The target was NAD(P)H-quinone oxidoreductase subunit O from Synechococcus sp.

Target sequence: MADALKKGSLIRVNREAYLSSVEAKASAGDPPAYLLEGPGEVLAVKGDYAQLRFRQPVPDIWLRMDQLEAYAGS

Starting minibinder sequence: SEEEERRVRQIKELKRRIREIIEEVAREQGLSVEEVVRRAHEGTLPGPEELDEKFRKAAREVGMAEDDPAFPAAISGAYQEILRELQ

In silico complex, binder last:
Amino acid sequence: MADALKKGSLIRVNREAYLSSVEAKASAGDPPAYLLEGPGEVLAVKGDYAQLRFRQPVPDIWLRMDQLEAYAGS
Amino acid sequence: SEEEERRVRQIKELKRRIREIIEEVAREQGLSVEEVVRRAHEGTLPGPEELDEKFRKAAREVGMAEDDPAFPAAISGAYQEILRELQ
């Protein structure tokens, strides 16, 4: 995952990267499907984290950028 | 690794304390925890500065700097888990 993510980028969560992450290990249960399907829009970046908004009626969420990949909505 | 395990424990403890704060607010305001989370997200929950200070205190108690990006991640993660439990 070499791309520079920035505000406005469209992403989805890579399942394998998420499951090995500190966030997943600190969480209960599997990731919600909408994280894996995307798209999520990057709203902000802080350090190694990005704030994401998905098209579901759910609160925005912060995740490490190393578990995100570009959304290829073709 | 031992550093990663300590970080996981720190985040877990912070999320546990965040949930306790949300439960306290729910009791004080006569709301479900889901409703507290929804209103906090929407900006319609009374006392937003007091809530933010409670969260910051919890971060300090677990040894997390307030400018650590894991802090807002713990808050959003706790919110997501609460909402997921109620599906």

All structures and outcomes described here were predicted by computation, and none was measured in an experiment.

## Design 1: Asp41

With aspartate in place of His41, in binder helix 2, predicted binding was essentially unchanged. Both side chains rested against the target's Pro59, suggesting that this contact did not require the imidazole ring. Elsewhere, binder Glu4 lost touch with target Val22. The starting design remained the incumbent, the best so far and the basis for the next substitution.

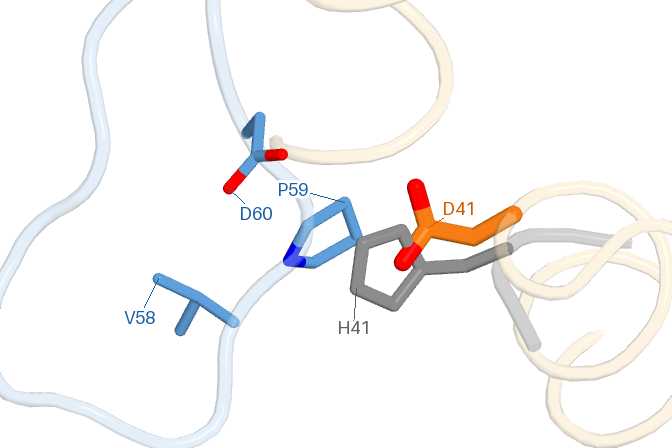
Aspartate (orange) in place of binder His41 (gray), with target Val58, Pro59 and Asp60 (blue). These views use one predicted model apiece and draw its polar contacts as dashes; the text counts only contacts that most of the models share.

## Design 2: Leu8

Leucine in place of Val8, in binder helix 1, came out level in the prediction and was not kept. The valine had nestled against target Val22, Lys25 and Ala26. The leucine could not be positioned reliably, so the contacts offered no explanation.

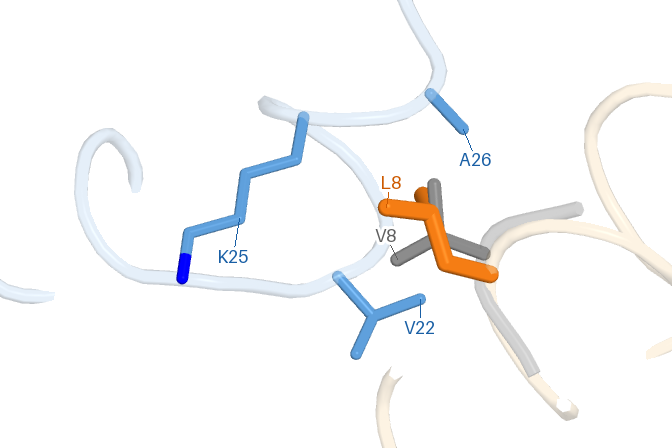
Leucine in place of binder Val8, with target Val22, Lys25 and Ala26.

## Design 3: Leu72

The design with leucine in place of Pro72, in binder helix 4, was expected to be a far stronger binder and became the incumbent. Leucine lay against target Trp62, as proline had. Its longer, branched side chain may have covered the indole ring better, and removing proline may also have steadied the helix. Farther along, binder Arg84 gained contact with target Pro32, while binder Glu81 lost its hydrogen bond to the backbone of target Ala28.

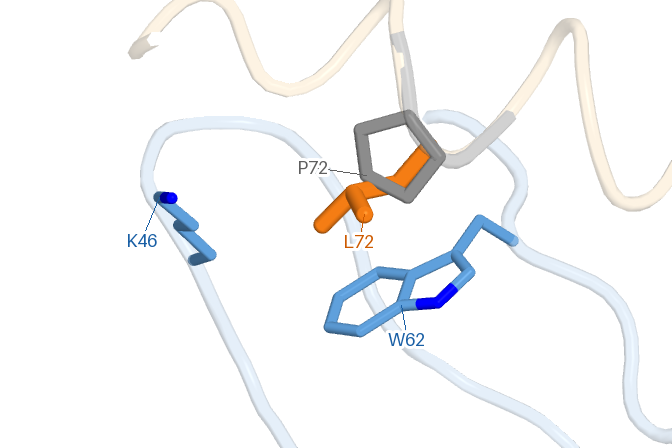
Leucine in place of binder Pro72, with target Lys46 and Trp62.

## Design 4: Arg80

Arginine in place of Gln80, in binder helix 4, made no appreciable difference in silico and was set aside. In the incumbent, the glutamine formed a hydrogen bond to target Tyr34; the arginine bonded to target Tyr18 instead. Binder Glu81 and Arg84 gained hydrogen bonds to the backbone of target Ala28, but binder Lys15 lost its bond to target Ser27. These polar exchanges may have roughly cancelled.

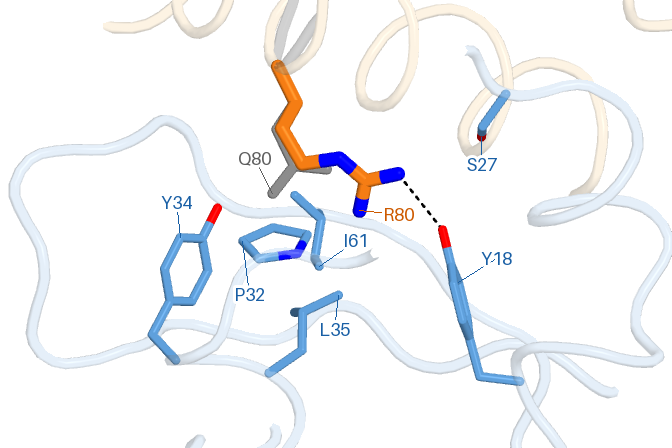
Arginine in place of binder Gln80, with target residues including Tyr18, Pro32 and Tyr34.

## Design 5: Trp72

Tryptophan in place of the binder's Leu72 was predicted neither to improve nor to impair binding, so leucine stayed. The larger side chain retained contact with target Trp62 and also reached target Lys46. Among other shifts, binder Glu42 gained hydrogen bonds to target Gln51 and Trp62, while binder Gln80 and Glu81 lost theirs to target Tyr34 and Ser27, respectively. Leucine apparently already supplied enough hydrophobic surface here.

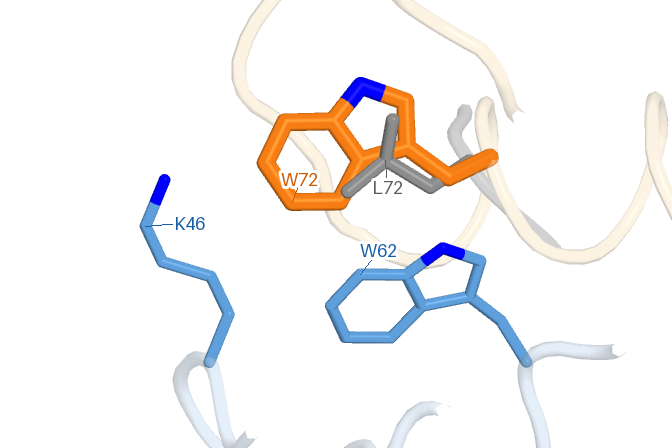
Tryptophan in place of binder Leu72, with target Lys46 and Trp62.

## Design 6: Ile70

Isoleucine in place of Ala70, in binder helix 4, roughly matched the incumbent in the prediction and was not adopted. Alanine had only grazed target Tyr49, whereas isoleucine settled against it. Binder Gln80 and Glu81 also gained contacts, but binder Pro69 parted from target Lys46. Covering more of the tyrosine thus brought no evident net benefit.

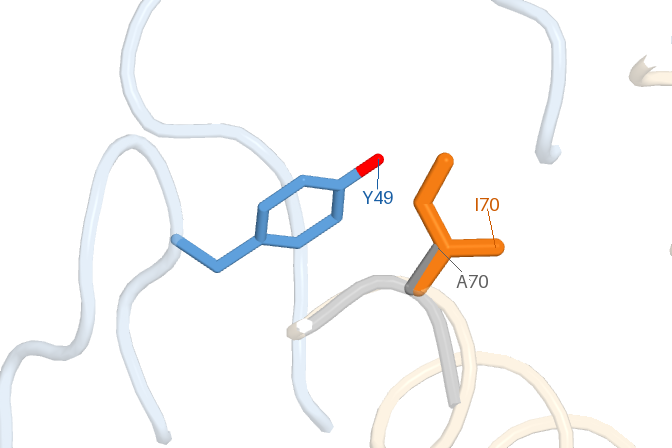
Isoleucine in place of binder Ala70, with target Tyr49.

## Design 7: Leu8 alongside Leu72

Leucine in place of Val8, now in a binder carrying Leu72, underperformed in silico and was discarded. Valine had touched target Val22, Lys25 and Ala26; leucine gave up Val22, and the salt bridge between binder Glu4 and target Lys25 disappeared. New contacts from binder helix 4 to target Tyr49 and Pro32 apparently did not compensate for a poorer fit of helix 1.

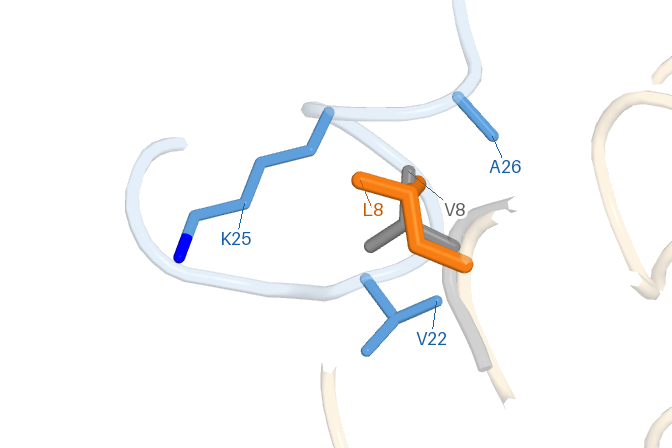
Leucine in place of binder Val8, with target Val22, Lys25 and Ala26.

## Design 8: His73

With histidine in place of Ala73, in binder helix 4, the design came out slightly ahead in the prediction and became the incumbent. Histidine preserved alanine's contacts with target Tyr49 and Trp62, reached target Glu23 and formed a hydrogen bond to the Trp62 backbone. A ring able both to fill space and to hydrogen-bond plausibly suited this partly aromatic, partly polar site. Binder Gln80 also engaged target Pro59 and Ile61, although binder Ile11 lost contact with target Val22 and binder Arg84 lost its bond to the backbone of target Asp30.

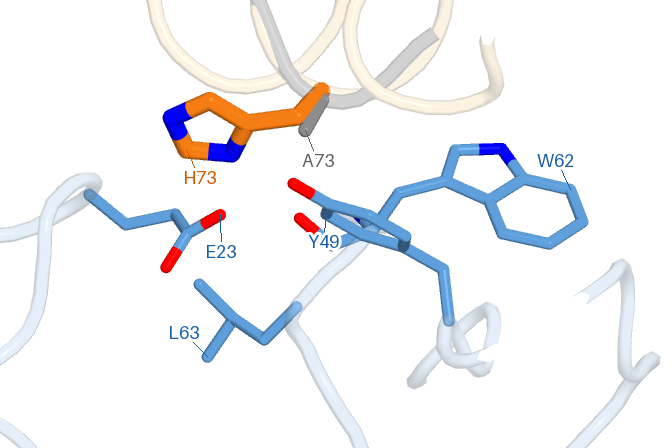
Histidine in place of binder Ala73, with target Glu23, Tyr49, Trp62 and Leu63.

## Design 9: Asp41 alongside Leu72 and His73

Aspartate in place of the binder's His41 again left predicted binding about the same, and the incumbent stood. Histidine had touched target Pro59 and Asp60, whereas aspartate touched only Pro59. Even a negative charge near Asp60 was tolerated, suggesting that this binder position contributed little.

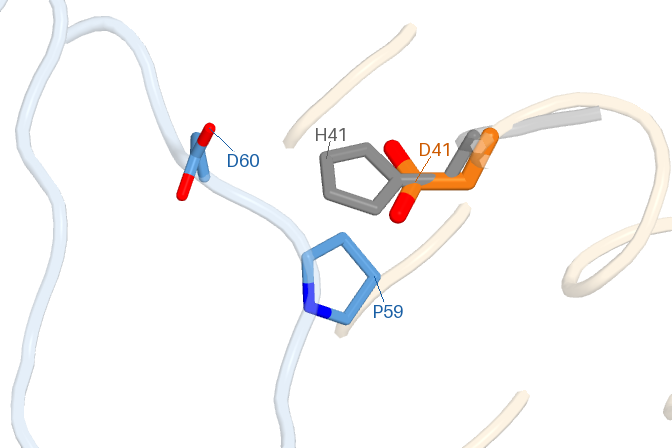
Aspartate in place of binder His41, with target Pro59 and Asp60.

## Design 10: Asp12

Aspartate in place of Lys12, in binder helix 1, was predicted to impair binding and was rejected. Lysine had lain against target Ala26, which the short aspartate scarcely reached, and binder Glu81 lost its hydrogen bond to the backbone of target Ala28. Lysine's hydrocarbon stem probably made a better neighbour for the alanine methyl group, although the charge reversal may also have mattered.

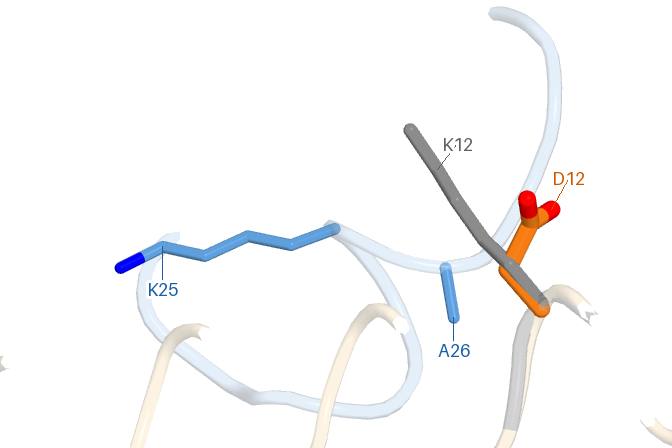
Aspartate in place of binder Lys12, with target Lys25 and Ala26.

## Design 11: Tyr7

The design with tyrosine in place of Arg7, in binder helix 1, was expected to be a weaker binder and was not retained. Both residues contacted target Val22, and binder Ile11 now did so too. However, binder Lys15 and Glu81 lost their hydrogen bonds to the target backbone at Ala26 and Ala28, respectively, and Glu81 no longer lay snugly against target Ser27. The rigid ring may have shifted the binder's seating on this stretch.

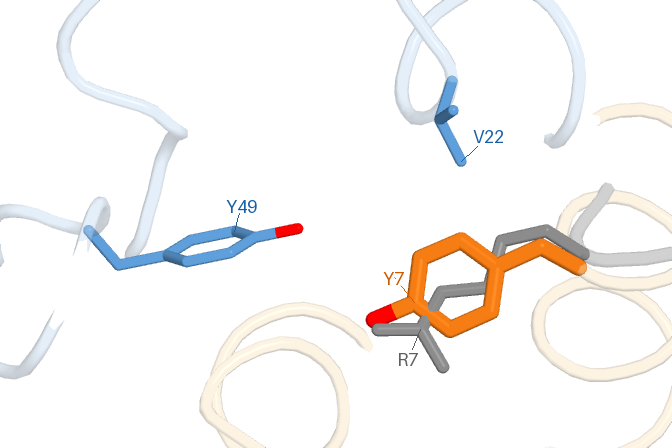
Tyrosine in place of binder Arg7, with target Val22 and Tyr49.

## Design 12: Asn80

Asparagine in place of the binder's Gln80 outperformed the incumbent in silico and was carried forward. Glutamine had touched target Tyr34, Pro59 and Ile61, with hydrogen bonds to Tyr34 and the Pro59 backbone. Asparagine kept only the contact and backbone bond with Pro59, so the contacts alone did not explain the gain. Possibly the shorter amide made that bond with less strain or less loss of flexibility.

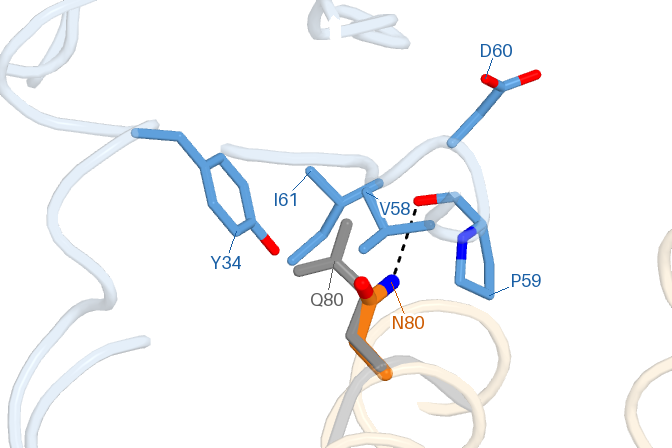
Asparagine in place of binder Gln80, with target residues including Tyr34, Pro59 and Ile61.

## Design 13: Glu69

Glutamate in place of Pro69, in binder helix 4, came out behind in the prediction, and proline stayed. Glutamate maintained proline's contacts with target Lys46 and Tyr49 and added target Gly47, while other gains included a salt bridge between binder Glu4 and target Lys25. These changes did not account for the decline. Proline's rigid ring may have helped to shape the beginning of the helix.

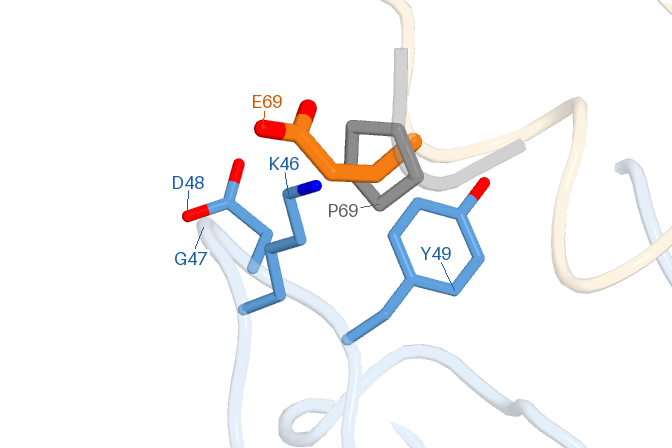
Glutamate in place of binder Pro69, with target Lys46, Gly47, Asp48 and Tyr49.

## Design 14: Phe8

Predicted binding held steady with phenylalanine in place of the binder's Val8, and the incumbent was unchanged. The ring kept valine's contacts with target Lys25 and Ala26 but not with Val22. Binder Lys12 parted from target Ala26, while binder Ala70 met target Tyr49. Since phenylalanine was tolerated, neither bulk nor the loss of Val22 alone seemed to explain leucine's result in design 7.

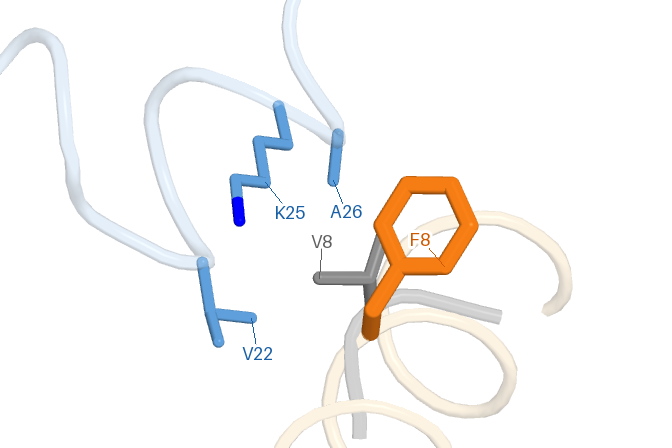
Phenylalanine in place of binder Val8, with target Val22, Lys25 and Ala26.

## Design 15: Ile77

Isoleucine in place of Gly77, in binder helix 4, was predicted to impair binding severely and was discarded. Glycine had only brushed target Ile61, whereas isoleucine pressed against it. Binder Lys15 and Glu81 both lost their hydrogen bonds to target Ser27, although binder Arg84 gained bonds to the target backbone at Ala28 and Asp30. The branched side chain probably acted as a wedge where the helix needed to approach closely.

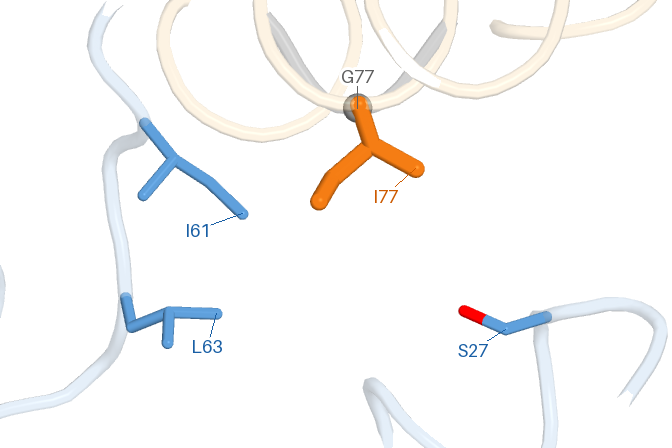
Isoleucine in place of binder Gly77, with target Ser27, Ile61 and Leu63.

## What the predictions favored

Design 12 was the best overall, combining leucine in place of Pro72, histidine in place of Ala73 and asparagine in place of Gln80. Its interface was modelled with confidence, and it was expected to be a far stronger binder than the starting design.

Final sequence: SEEEERRVRQIKELKRRIREIIEEVAREQGLSVEEVVRRAHEGTLPGPEELDEKFRKAAREVGMAEDDPAFLHAISGAYNEILRELQ

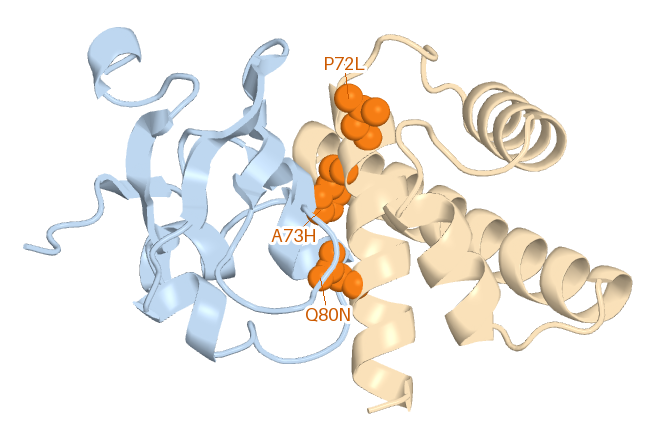
The whole final complex, with the target pale blue, the binder pale orange and the substituted side chains Leu72, His73 and Asn80 as orange spheres.

Binder helix 4 carried much of the interface. The predictions favored a sizeable hydrophobic residue at position 72 against target Trp62, asparagine at 80 bonding to the backbone of target Pro59 and, more slightly, histidine at 73 beside target Tyr49 and Trp62. Binder Ser76 bonded to the target's Trp62 backbone, and binder Tyr79 and Leu83 lay against target Pro59, although these positions were never varied.

On binder helix 1, the predictions favored keeping Arg7, Val8 and Lys12, whose hydrocarbon portions suited the target's surface around Val22 and Ala26. Binder Lys15 and Glu81 supplied hydrogen bonds to the target from Ala26 to Ala28, and several setbacks coincided with losses there.

The choices to avoid in the binder were, above all, proline at 72 and a bulky residue such as isoleucine in place of Gly77, followed by glutamate at 69, aspartate at 12, tyrosine at 7 and, less consistently, leucine at 8. The predictions favored side chains that fitted the available space, and added contacts alone were no assurance of a gain.